# Reading a nanobody interface on a DUF4440 protein

A helical glutamate, surrounded by nanobody side chains, marks this site on a DUF4440 domain-containing protein from Sphingomonadales. No experiment stands behind the structures or binding outcomes here; all are predictions.

Target sequence: MGYTGPAEDRLAIRELIEAYADAVTRRDAEDWVACWAEDARWEMPDYPEFPPQTGRENIVNLWVSAMAQYPGIMFQAWPGAIEVEGDRAKVRCWTAEVYDQDGDTVRDRGAYEDECVKVDGRWLFSKRSFRNIHKQKQPRGA

Starting nanobody: DVQLQASGGGSVQAGGSLRLSCVASQNIFDGYSLGWYRQVPGSQRERVALILFDYIRYAGSVEGRFTISRDNAKNSIYLQMNNLKPEDSAVYYCRAVRNREYWGQGTQVTVSS

Numbering is sequential along each chain, not an antibody scheme. That glutamate is target E30, initially met by binder S33, Y37, R47, L50 and R95. Every replacement is made in the binder, and each mutant is compared with the parent sequence, meaning the best design so far.

## F53Y

Q: What does F53Y do to predicted affinity?

A: Nothing meaningful, so the parent sequence stays. Either ring at this CDR2 position rests against target R56, E57 and V60, and the added hydroxyl finds no new partner.

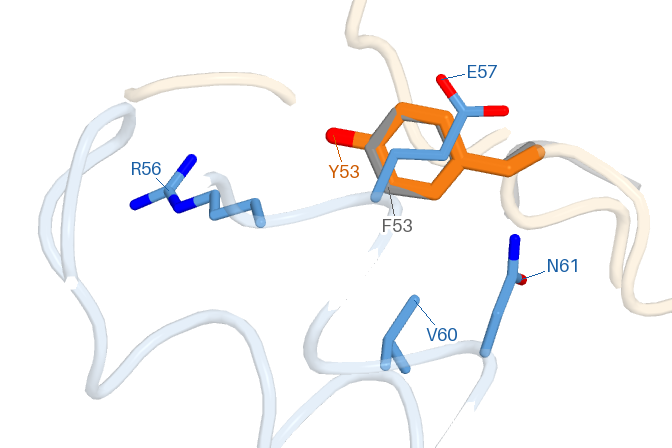
F53Y beside target R56, E57, V60 and N61, with the old side chain gray, the new one orange and target residues blue. Each close-up shows one of several predicted models, with close polar atoms joined by dashes; a bond that most other predictions lack is treated as absent in the text.

## Y32F, D54Q and I56T

Q: Is the Y32F, D54Q, I56T mutant a stronger predicted binder than the parent sequence?

A: No, equivalent, and it is set aside. In CDR2, glutamine removes a negative charge near target E57 but only grazes E57 and N61. Binder positions 32 and 56 make no lasting contact before or after.

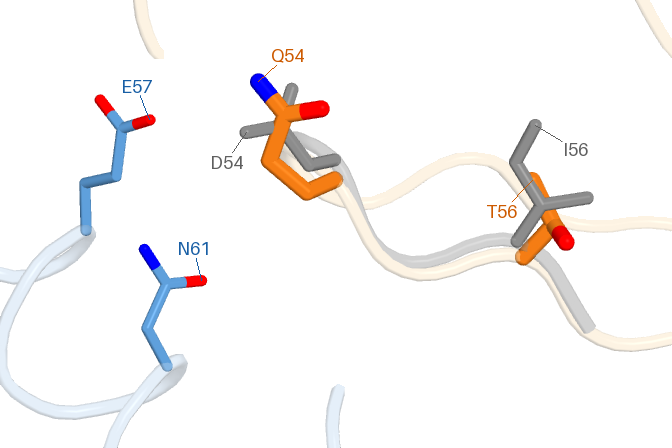
D54Q and I56T, with target E57 and N61.

## D30S, R98K and E101D

Q: How do D30S, R98K and E101D affect modelled binding?

A: Unfavourably, so they are dropped. In CDR3, lysine keeps the salt bridge to target E38 and the backbone hydrogen bond to target R56, but loses arginine's close fit against E38. That may matter, although the other replacements, neither engaging the target, could contribute.

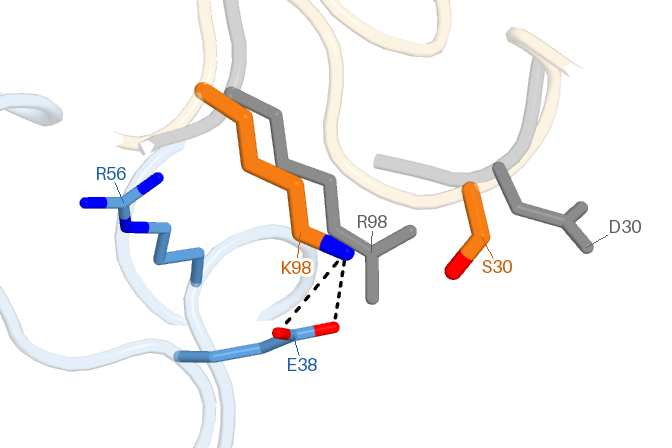
R98K and D30S, with target E38 and R56.

## L50R and R98K

Q: Do L50R and R98K make a better or a worse predicted binder?

A: A far worse one, with no reliably modelled complex, and both are discarded. In CDR2, L50 lies against target E30, where a long, charged arginine may not fit. The milder loss in the previous R98K mutant casts suspicion on L50R without isolating it.

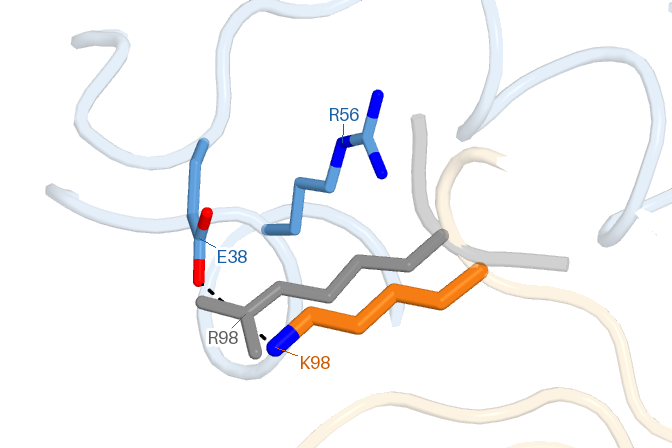
R98K, with target E38 and R56.

## N99A

Q: Quick check on N99A: predicted gain, loss or wash?

A: A large loss, so asparagine stays. Its CDR3 amide hydrogen-bonds to target E38, whereas alanine merely brushes target D120 and R122. Binder R98 also loses its backbone bond to target R56, suggesting that asparagine helps seat the loop.

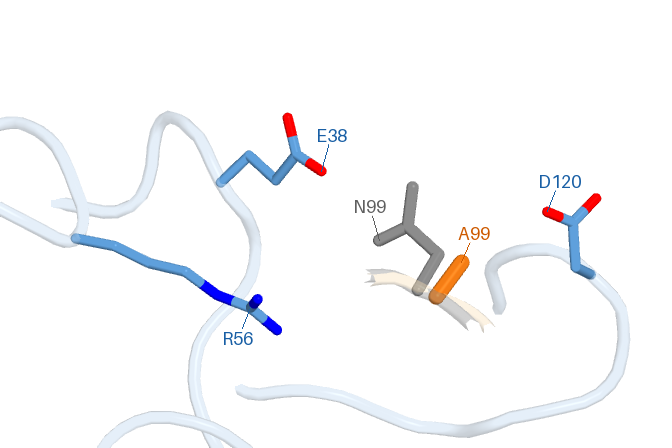
N99A, with target E38, R56 and D120.

## V97R and E101A

Q: What do V97R and E101A do to the computed strength of the complex?

A: They strengthen it, and both enter the parent sequence. In CDR3, valine hardly reaches target E30, while arginine lies along it and forms a salt bridge with target D31. Binder N99 also gains a hydrogen bond to target R56. A positive charge plausibly suits this acidic patch, but E101A, though out of contact, removes a negative charge and may share the credit.

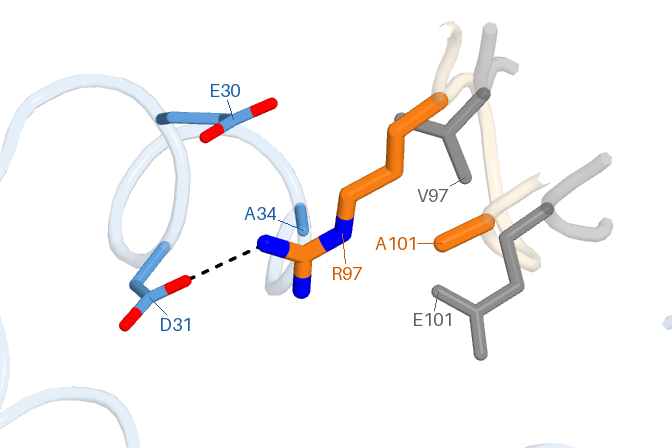
V97R and E101A, with target E30, D31 and A34.

## R57K

Q: What does R57K do to expected affinity?

A: It raises it, and the lysine is carried forward. Neither side chain at this CDR2 position holds a contact with the target, so the contacts leave the gain unexplained.

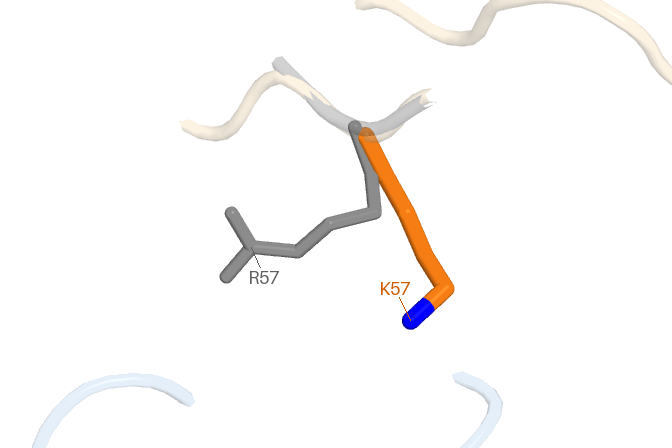
R57K, with no target residue close enough to be drawn.

## F53H and Y55I

Q: Is the F53H, Y55I mutant predicted to bind more strongly than the parent sequence?

A: No, far more weakly; it has no trustworthy modelled placement and is dropped. In the parent sequence, F53 covers target R56, E57 and V60, and Y55 covers target A29 and V64. A smaller, more polar ring and a branched aliphatic side chain probably cover this surface poorly, though their effects cannot be separated.

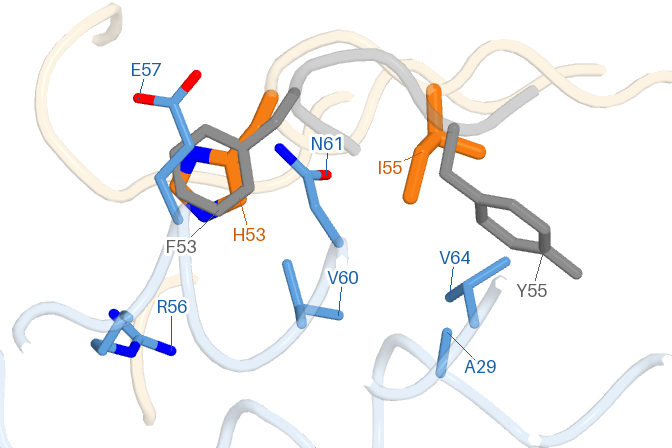
F53H and Y55I, with target A29, R56, E57, V60, N61 and V64.

## D54Q

Q: How would you characterise the effect of D54Q alone on predicted binding?

A: Neutral, so aspartate remains in the parent sequence. Glutamine removes the like-charge pairing with target E57 and only skims that residue. The repulsion apparently costs little.

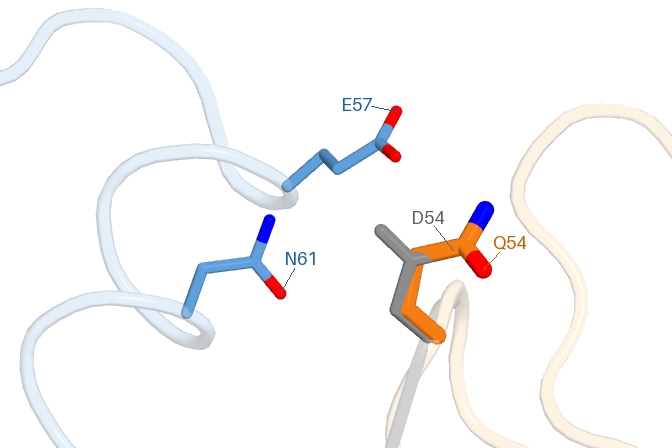
D54Q, with target E57 and N61.

## D54G and Y55W

Q: With D54G and Y55W, is the binder expected to be better or worse?

A: Worse, and neither is kept. Glycine leaves target E57 behind, while tryptophan meets target A29 and V64 just as tyrosine does. Extra loop flexibility or ring bulk could be responsible, but the contacts do not say.

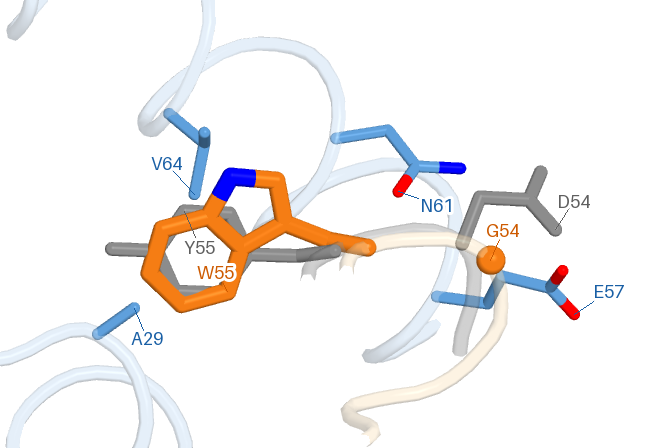
D54G and Y55W, with target A29, E57, N61 and V64.

## L52R

Q: Is L52R a gain, a loss or a wash in the predictions?

A: A large loss, leaving no dependable model of the complex, so leucine stays. This CDR2 side chain sits against target A29 and V33. Those nonpolar neighbours probably cannot accommodate a long, charged group, even with acidic residues nearby.

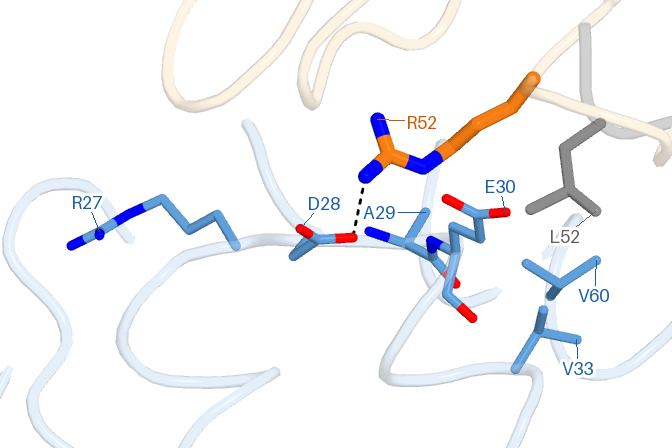
L52R, with target R27, D28, A29, E30, V33 and V60.

## L50N

Q: What does L50N do to the modelled strength of the complex?

A: It weakens it greatly and is not retained. Leucine fits against target E30, but asparagine scarcely meets it. Binder Y55 also leaves target A29 and hydrogen-bonds to target N61. Together with the L50R mutant, this suggests that position 50 needs nonpolar bulk despite facing an acid.

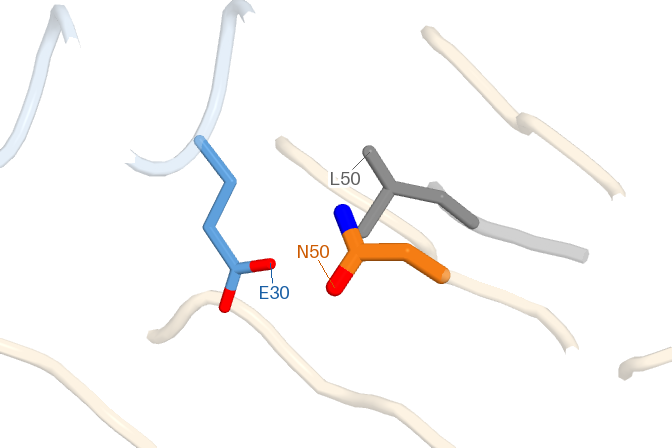
L50N, with target E30.

## L52I, R97Y and R98D

Q: What do L52I, R97Y and R98D do to computed affinity?

A: They lower it sharply, and the parent sequence stands. Isoleucine keeps target A29 and V33 and adds E30. Tyrosine still lies against E30 but loses arginine's salt bridges to target E30 and D31. Aspartate pairs with target R56 instead of E38, while binder N99 loses its R56 bond and meets target R122. A less positive CDR3 may suit this acidic site poorly, but no single replacement can be blamed.

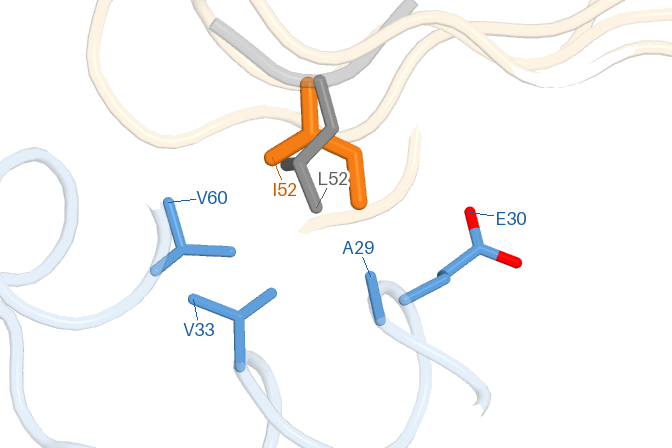
L52I, with target A29, E30, V33 and V60.

## F53A and N99R

Q: Is the F53A, N99R mutant a stronger binder in the models?

A: No, much weaker, so it is set aside. Alanine retains target E57 but loses R56 and V60. Arginine gives up the hydrogen bond to target R56 and lies against target R122, another positive residue. Binder R47 and R98 lose their bonds to target D28 and R56 respectively, and binder D54 gains hydrogen bonds to target N61. The binder seems to shift, and either replacement could be the cause.

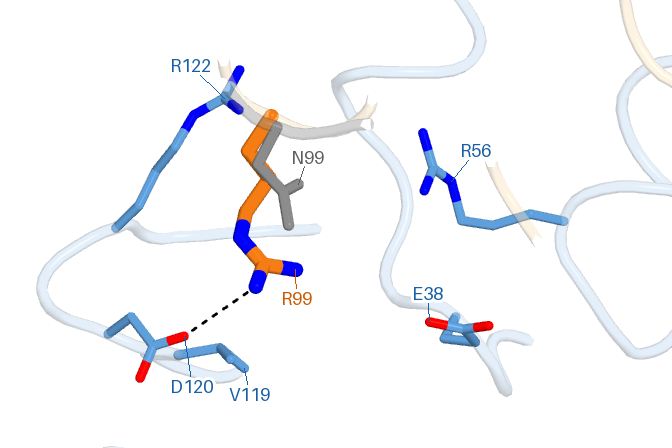
N99R, with target E38, R56, V119, D120 and R122.

## R97G and R98P

Q: What is the effect of R97G and R98P on expected binding?

A: It is neutral, and the parent sequence keeps both arginines. The salt bridges from these positions to target E30, D31 and E38 disappear. However, proline settles against target V33 and A34, and binder N99 hydrogen-bonds to the A34 backbone and touches target R122. These new contacts may compensate, so the CDR3 charges appear replaceable.

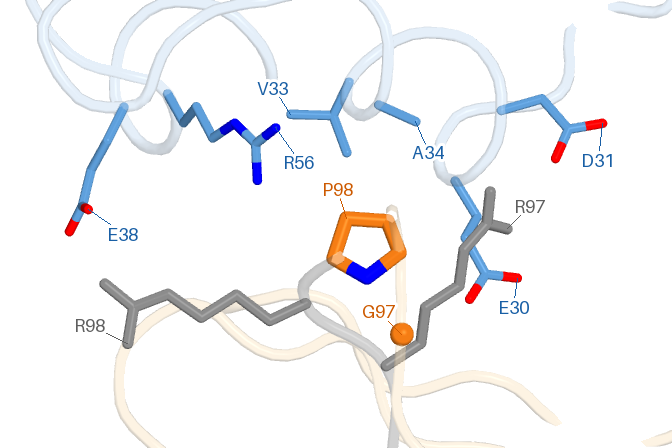
R97G and R98P, with target E30, D31, V33, A34, E38 and R56.

## F53R and R98H

Q: Do F53R and R98H leave the predicted binder better or worse?

A: Far worse, with no credible docked arrangement, and both are dropped. Arginine puts a positive charge where phenylalanine meets target R56 and V60, while the shorter, mostly neutral histidine is a poor partner for target E38. Since position 98 can do without that salt bridge, the missing ring is the likelier cause, though it is not isolated.

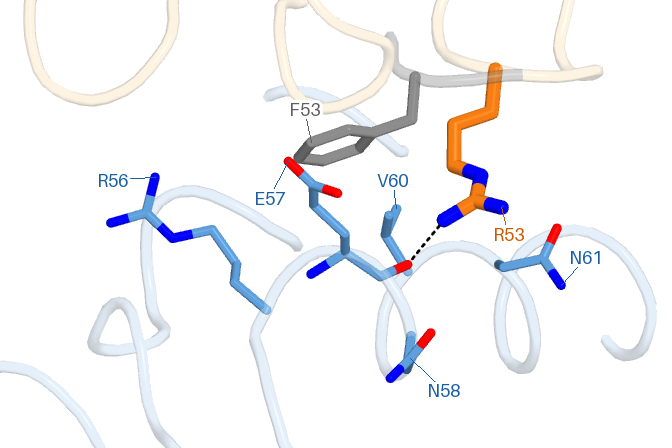
F53R, with target R56, E57, N58, V60 and N61.

## F29D, D54Q and R95K

Q: For F29D, D54Q and R95K together, is the prediction a gain, a loss or a wash?

A: A gain, and all three join the parent sequence. Binder position 29, in CDR1, stays clear of the target, and glutamine only brushes target E57. In CDR3, lysine preserves the salt bridge to target E30, while binder R97 comes near the like-charged target R122. D54Q alone is neutral, which points to the other replacements or the combination, but the contacts offer no clear explanation.

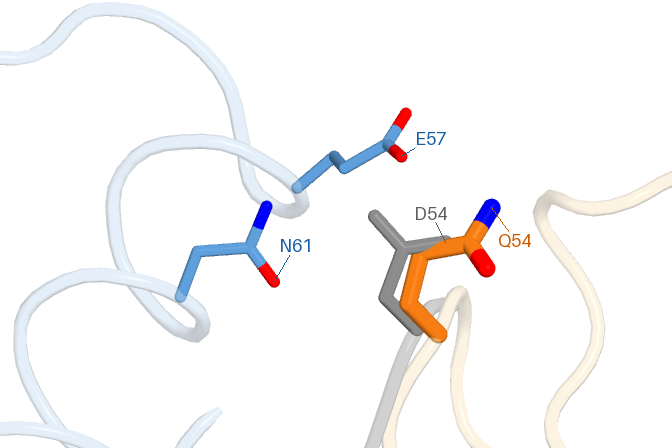
D54Q, with target E57 and N61.

## The resulting design

The best design carries F29D, D54Q, R57K, R95K, V97R and E101A. It is predicted to bind far better than the starting nanobody, and its interface is modelled with confidence.

Final sequence: DVQLQASGGGSVQAGGSLRLSCVASQNIDDGYSLGWYRQVPGSQRERVALILFQYIKYAGSVEGRFTISRDNAKNSIYLQMNNLKPEDSAVYYCKARRNRAYWGQGTQVTVSS

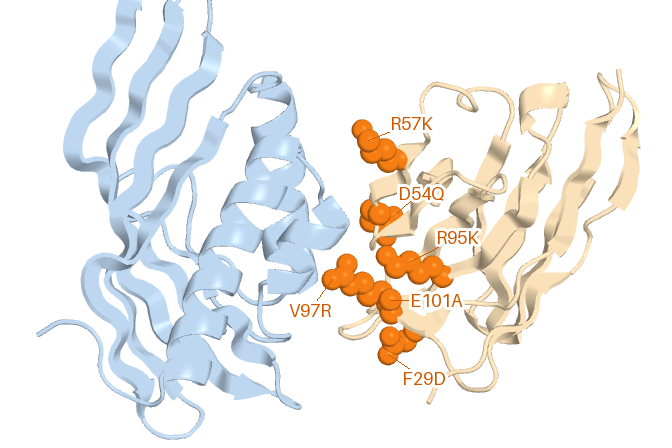
The final complex, with the target pale blue, the binder pale orange and side chains that differ from the start as orange spheres.

## What this target wants from a binder

The predictions favour surrounding target E30 with complementary side chains: a hydrogen bond from binder S33, positive charges from R47 and from lysine or arginine at 95, and nonpolar support from L50. R47 also pairs with target D28.

In CDR2, they favour L52 against target A29 and V33, phenylalanine or tyrosine at 53 over target R56, E57 and V60, and Y55 against target A29 and V64. Position 54 accepts aspartate or glutamine, and lysine is preferred to arginine at 57 for reasons the contacts do not reveal.

In CDR3, they favour the compact amide of N99, which hydrogen-bonds to target R56 in the final model. R97 and R98 pair with target D31 and E38, although glycine and proline together fare comparably.

The predictions argue against charged or polar replacements for binder L50, a charge at 52, and alanine at 99. Every mutant lacking a six-membered aromatic ring at 53 also fares much worse, though always alongside another replacement. Even at this acidic site, positive charge appears no substitute for a close nonpolar fit.